Designing a nanobody against ribosomal protein uS19

The target is small ribosomal subunit protein uS19 from Treponema pallidum.

Target sequence: MSRSVKKGPFVDKKLYKRVVEMNKAANQRNKKVIKSYSRCSTIIPEMVGFTISVHNGKSWIPVYITEEFVGHKLGEFSPTRVFRGHSGSDKKVGR

Starting nanobody, numbered sequentially along the chain: EVQLVESGGGVVQPGGSLRLSCAASGFTFSDYTLYWYRQAAGIERELIASIYVANFAYYVDSVKGRFTISRDNSENTMYLQMNSLRAEDTGLYYCAADDVFDDDSDLYWGQGTLVTVSS

Computed backbone of the complex, before any changes:
């Protein structure tokens, strides 16, 4: 199976559908919060102001989307240490 | 029946401009993500621009600043304004549409319109 035709920034269809739905109903919804497994989705302006919780293989990492994030992939803000076989990449306190 | 029909292709000199249109029938664009692709001989079809439901436009680096994607939902038509054309812009240009609310991920495709940039 070869790669599919590139669609430019990949945006997961379920994720984008929810974004469009919630923006259409914005006056009735008090929070723009979505869970997604789609680490490969590119952040687009319609997502600004949402908190998207992105699964990193172990945990849901909440990501508040700002304008500065547009063009980046969601996974960049939900770092995977998936094999995390070592917790040695834990940040070192003190500096 | 859902159809996309491109038009506006032709032969133009380097530095020239063309405006492509993509007209839809059988559906309305309002809940669709729309795309322009192009394909040069011997090369994979490549995305050049996207326009999202709220009209955010995305461009690949090779066309930024020269091409403008837009749409008019009331006329069911998408446009690509191409300025400062170069020989490398020669190719077959396709429009494509993705229904945001359809569970199927298949794109609807047009037939393509040929753009030739030559001296």
């Amino acid at each position: 199976m070869s790669r599919s035709v590139k669609k430019g920034p990949f945006v997961d269809k379920k994720l984008y559908k929810r974004v469009v739905e919630m923006n259409k109903a914005a006056n009735q919804r008090n929070k723009k919060v979505i869970k997604s497994y789609s680490r490969c989705s590119t952040i687009i302006p319609e997502m600004v102001g949402f908190t998207i919780s992105v699964h990193n293989g172990k945990s849901w990492i909440p990501v508040y989307i700002t304008e500065e994030f547009v063009g980046h992939k969601l996974g960049e803000f939900s770092p995977t240490r998936v094999f995390r076989g070592h917790s040695g990449s834990d940040k070192k306190v003190g500096r | 029946e859902v159809q996309l029909v491109e038009s506006g292709g032709g032969v133009v000199q380097p530095g020239g401009s063309l405006r492509l249109s993509c007209a839809a029938s059988g559906f309305t664009f309002s809940d669709y993500t729309l795309y322009w692709y192009r394909q040069a001989a011997g090369i994979e079809r490549e995305l050049i621009a996207s326009i999202y439901v709220a009209n955010f436009a995305y461009y690949v680096d090779s066309v930024k600043g020269r091409f403008t994607i837009s749409r008019d939902n009331s006329e069911n038509t998408m446009y690509l304004q191409m300025n400062s054309l170069r020989a490398e812009d020669t190719g077959l240009y396709y429009c494509a549409a993705d229904d945001v609310f359809d569970d199927d991920s298949d794109l609807y495709w047009g037939q393509g319109t040929l753009v030739t940039v030559s001296s």

Every structure and effect described here is a computed prediction, not a measurement.

Problem: How does Y52W change affinity for the target?

Solution: It probably raises it. In CDR2, the binder's tyrosine lies against target Y16 and I44. Tryptophan keeps both and also reaches V11, so its larger ring seems to cover this hydrophobic patch better. Y52W joins the parent sequence, the best design so far.

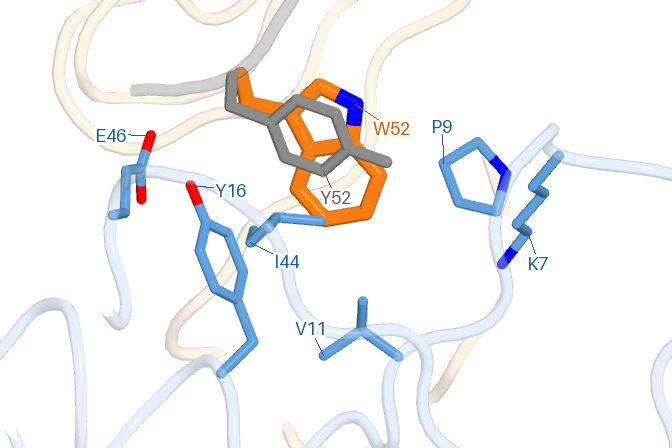
Y52W near target V11, Y16 and I44, with the old side chain gray, the new one orange and target residues blue. Throughout, dashed lines are the polar contacts of just the one model drawn; the text goes by what most predictions agree on, which may be fewer bonds.

Problem: Is there any binding benefit from T33I?

Solution: Yes, a predicted benefit. Threonine in CDR1 only grazes target Y16, whereas isoleucine rests against it, plausibly burying more of the ring. Binder N55 also gains a backbone hydrogen bond to target E46. T33I is carried forward.

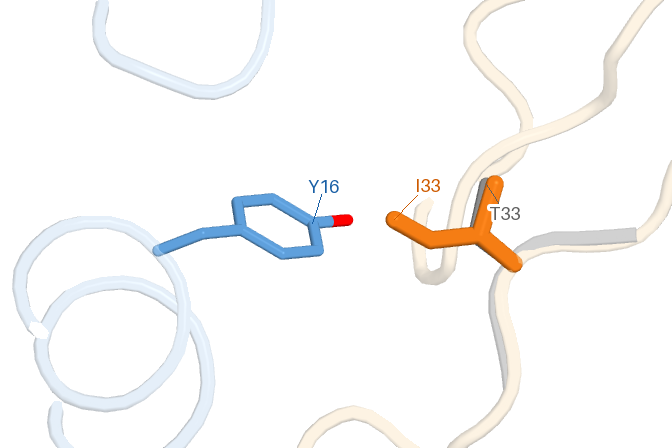
T33I beside target Y16.

Problem: Does the W52Y mutant show enhanced affinity over the parent sequence?

Solution: No, predicted affinity is greatly diminished. The restored tyrosine picks up target P9 but gives up V11, and binder N55 and F56 lose their backbone hydrogen bonds to target E46. Tryptophan may therefore help position the rest of CDR2.

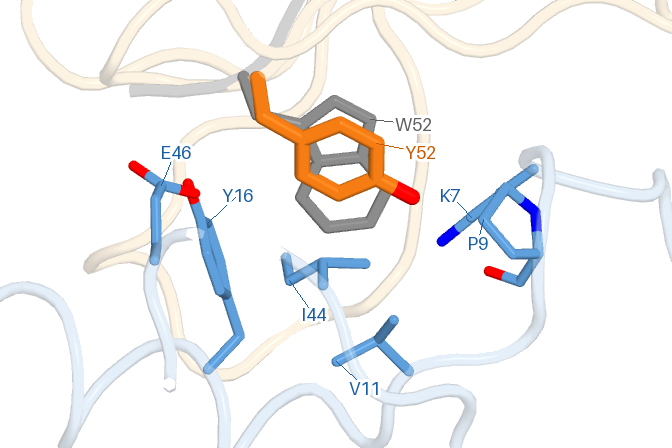
W52Y among target P9, V11, Y16, I44 and E46.

Problem: Would W52K+A54L+D102S make a stronger or weaker binder?

Solution: Weaker, by prediction. In CDR2, L54 adds contact with target N23, but K52 loses target V11 and F56 leaves target I44. In CDR3, S102 keeps the backbone hydrogen bond to target K13. Placing a charge on a hydrophobic patch is a plausible cause, though this mutant does not isolate it.

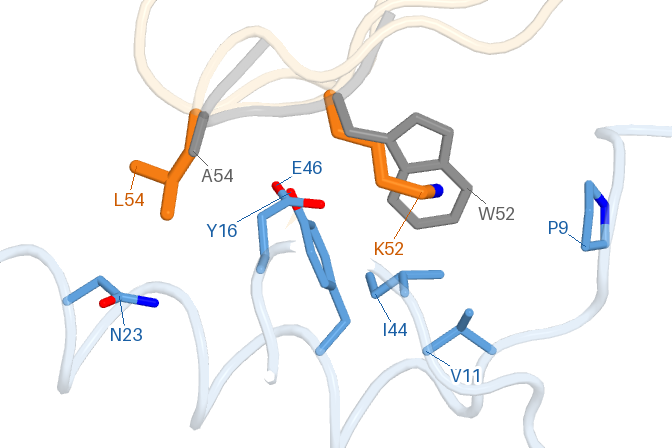
W52K and A54L with target V11, Y16, N23, I44 and E46.

Problem: Should the S105D mutant bind worse than the parent sequence?

Solution: No, it is expected to bind about as well. Either residue at this CDR3 position hydrogen-bonds to target K7 through its backbone, which may explain why the added charge matters little. The parent sequence keeps serine.

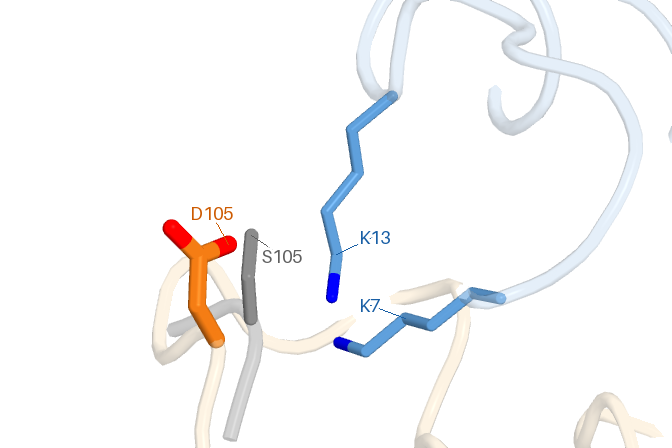
S105D near target K7 and K13.

Problem: Assume D98W is introduced. Is binding predicted to drop?

Solution: Yes, it is predicted to drop. The CDR3 aspartate forms a salt bridge with target K13, while tryptophan can only lean on that lysine. Binder D99 also loses its backbone hydrogen bond to it. Bulk appears to be a poor substitute for charge pairing here.

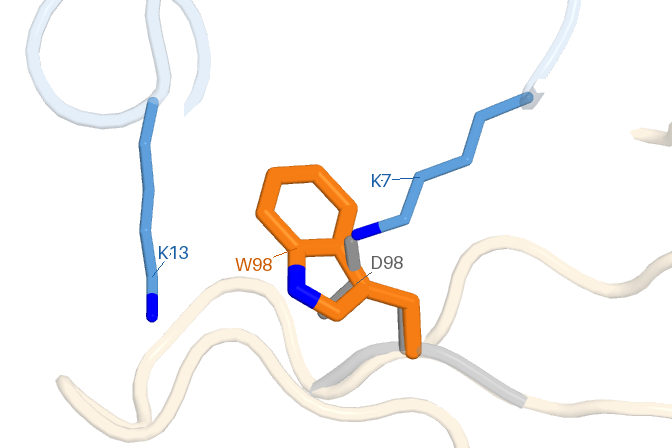
D98W near target K7 and K13.

Problem: What does Y58L do to affinity?

Solution: It probably lowers it sharply. The CDR2 tyrosine lies over target G8 and P9. With leucine the binder shifts, and position 58 meets target F10, T42 and I44 instead, while binder W52 loses target I44. The flat ring may help set the binding orientation.

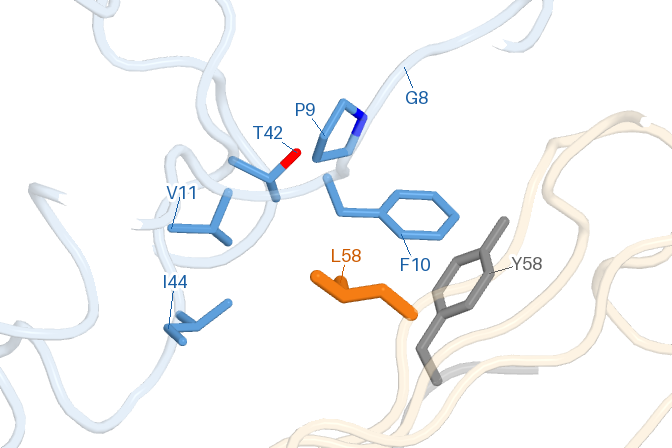
Y58L with target G8, P9, F10, T42 and I44.

Problem: Does D31E+A54N+V100W bring any binding benefit?

Solution: None; it is a large predicted liability. In the parent sequence, D31 in CDR1 pairs with target K24, A54 touches target E46, and V100 in CDR3 sits against target Y16, K17 and V20. The mutant cannot be placed reliably, so its contacts cannot show which mutation is responsible.

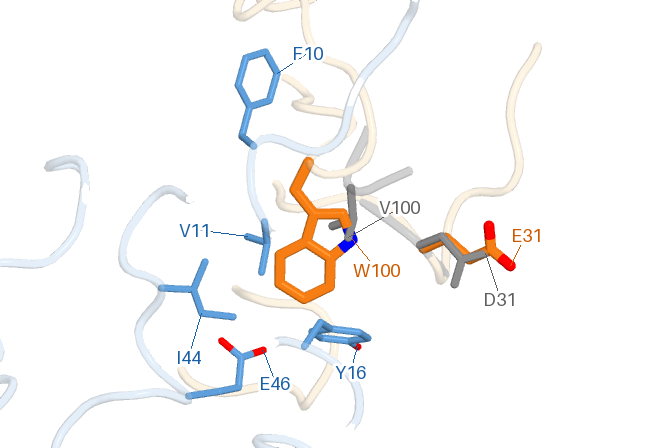
V100W and D31E, with the old binder laid onto the new pose and target F10, V11, Y16, I44 and E46 drawn.

Problem: Does W52Y+N55G+F56L enhance affinity over the parent sequence?

Solution: No, modelled affinity falls steeply, and no trustworthy binding arrangement emerges. The mutations replace both CDR2 rings that cover target I44, along with N55, whose backbone bonds to target E46. W52Y is already damaging alone, so the effect of the other two remains unclear.

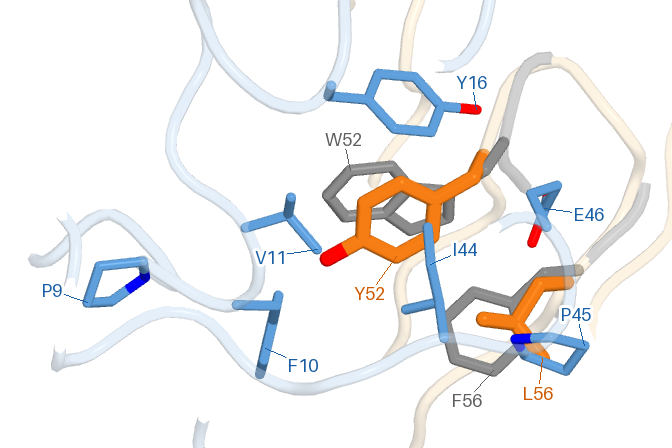
W52Y and F56L with target V11, Y16, I44, P45 and E46.

Problem: If S105Q is made, would you call the result a stronger or weaker binder?

Solution: Neither; predicted binding is comparable. Glutamine preserves the backbone hydrogen bond to target K7, as aspartate does, again suggesting tolerance for different polar side chains. The mutation is not kept.

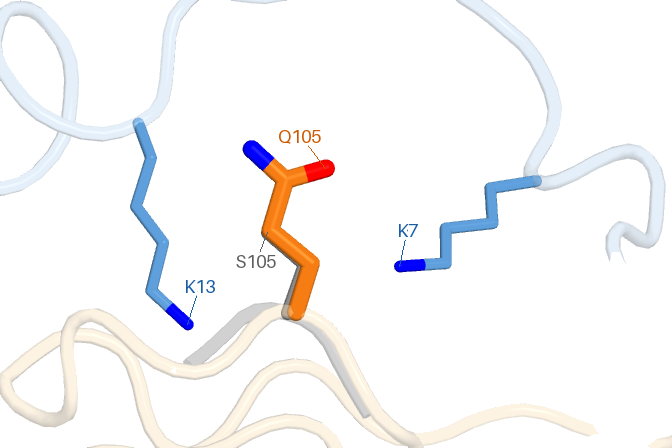
S105Q near target K7 and K13.

Problem: Should we expect V53H+D104E+S105W to bind worse than the parent sequence?

Solution: Yes, it is predicted to bind far worse. Like valine, H53 in CDR2 touches target Y16 and V20, and it adds hydrogen bonds to Y16 and E46. However, binder N55 and F56 lose their hold on target E46. In CDR3, E104 and W105 retain backbone bonds to target K13 and K7, respectively. A disturbed CDR2 may be the cause, but no single mutation can be blamed.

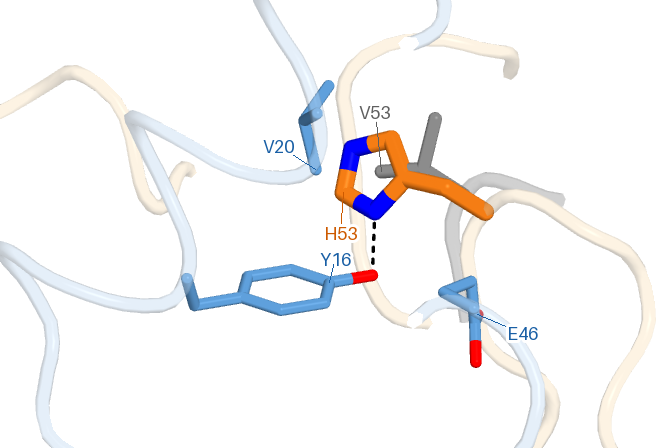
V53H with target Y16, V20 and E46.

Problem: Suppose V53N+A54K+V100L is introduced. Does predicted binding drop?

Solution: Yes, predicted binding drops a long way. Both original valines rest on Y16 and V20 of the target helix, and binder A54 meets target E46. Changing polarity and shape there could spoil the fit, but the mutant's placement is too uncertain to tell.

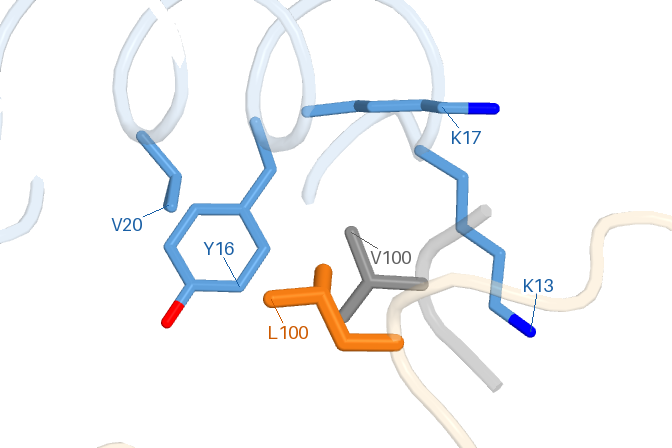
V100L with target K13, Y16, K17 and V20.

Problem: How does A54S+D98Y+F101R change affinity?

Solution: It probably lowers it greatly, and no dependable complex is found. Besides altering A54 next to target E46, the mutant removes the acid that pairs with target K13 and the CDR3 ring that covers target K17, V20 and E21. Extra positive charge may suit this lysine-rich surface poorly.

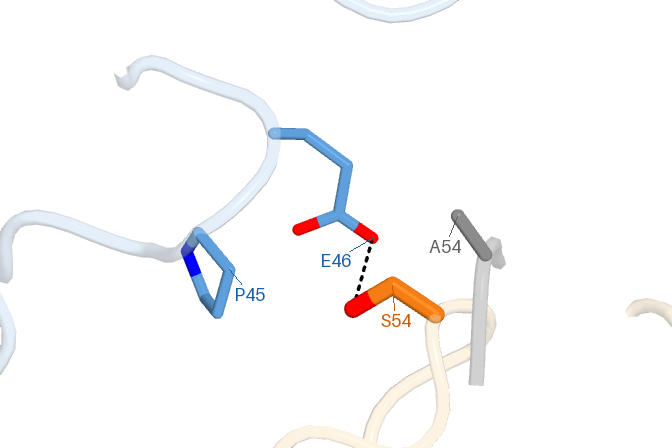
A54S beside target P45 and E46.

Problem: Is any binding gained from Y35E+F101W+S105E?

Solution: None; the combination is a predicted liability. W101 touches the same target residues as phenylalanine, but E35 in CDR1 and E105 both lose contact with target K7. Releasing that lysine may account for the decline, although the mutations are not tested separately.

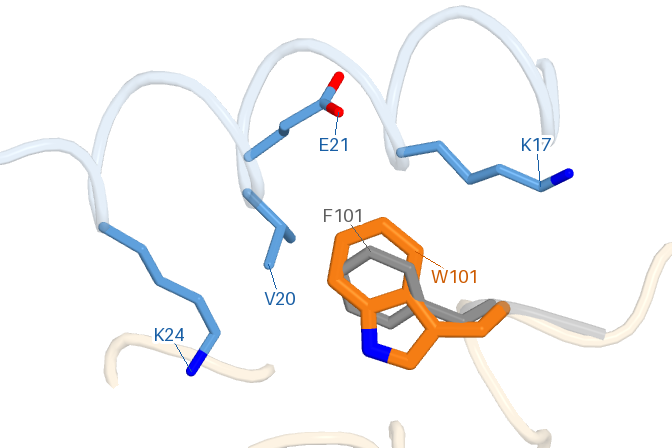
F101W with target K17, V20, E21 and K24.

Problem: Does the D103E mutant have higher affinity than the parent sequence?

Solution: No, computed affinity is comparable. The CDR3 aspartate only brushes target K13 and K17, while the longer glutamate reaches K14 and forms a salt bridge with K17. Binder D104 loses a backbone bond to target K13, but the contacts do not clearly explain the lack of gain. D103 stays.

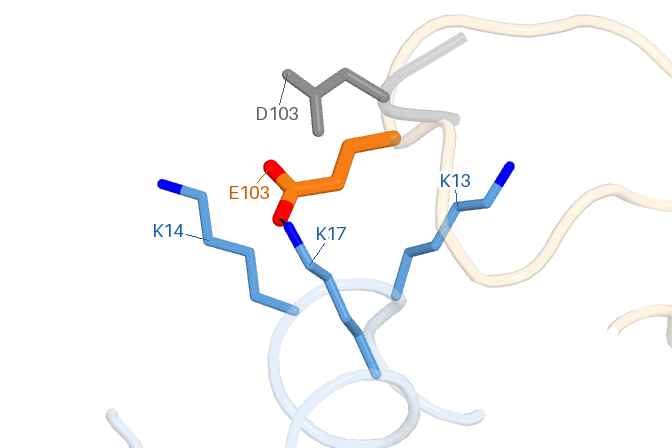
D103E near target K13, K14 and K17.

Problem: Would A54L+N55G+D102S give a stronger or weaker binder?

Solution: Slightly stronger, by prediction. L54 reaches target N23, which alanine does not, and both L54 and G55 keep their backbone bonds to target E46. S102 retains only a faint contact with target K13, and binder V100 loses target V20. The small gain belongs to the set, and all three mutations enter the parent sequence.

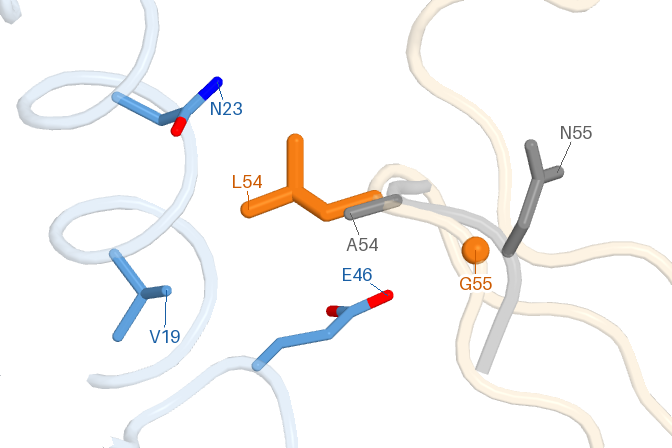
A54L and N55G with target V19, N23 and E46.

Problem: Should D104S bind worse than the parent sequence?

Solution: No, it is expected to bind about the same. Aspartate hardly reaches target K13, while serine makes a backbone hydrogen bond to it without evident benefit. The mutation is not carried forward.

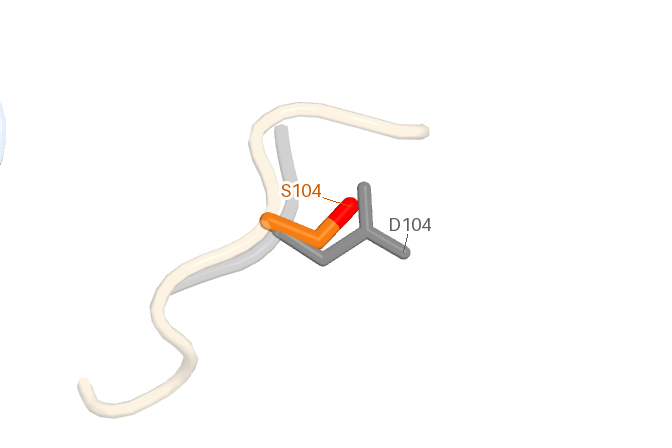
D104S, with no target residue close enough to be drawn.

The best design carries T33I+Y52W+A54L+N55G+D102S. It is predicted to bind far better than the starting nanobody, and its interface is modelled with confidence.

Final sequence: EVQLVESGGGVVQPGGSLRLSCAASGFTFSDYILYWYRQAAGIERELIASIWVLGFAYYVDSVKGRFTISRDNSENTMYLQMNSLRAEDTGLYYCAADDVFSDDSDLYWGQGTLVTVSS

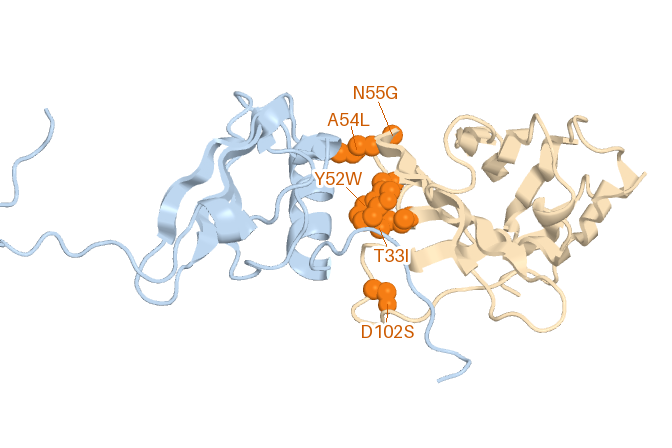
The final complex, with the target pale blue, the binder pale orange and the side chains that differ from the start as orange spheres.

Against this target, the predictions favor hydrophobic coverage of V11, Y16 and I44. The clearest evidence supports tryptophan at binder position 52 and isoleucine at 33. They also favor keeping the binder's aromatic Y58 over target G8 and P9, and its acidic D98 beside target K7 and K13.

Other preferences are less certain because they come from combined mutations. The best design keeps nonpolar V53, V100 and F101 against the target helix, F56 on target I44, Y35 on target K7, and D31 paired with target K24. The backbone of binder positions 54 to 56 holds target E46, with room for leucine at 54 and glycine at 55.

Single polar substitutions at binder positions 103 to 105 make little predicted difference. The predictions argue against shrinking W52, removing the ring at 58, or trading the charge of D98 for bulk, and most mutants that alter several contact residues at once fare poorly.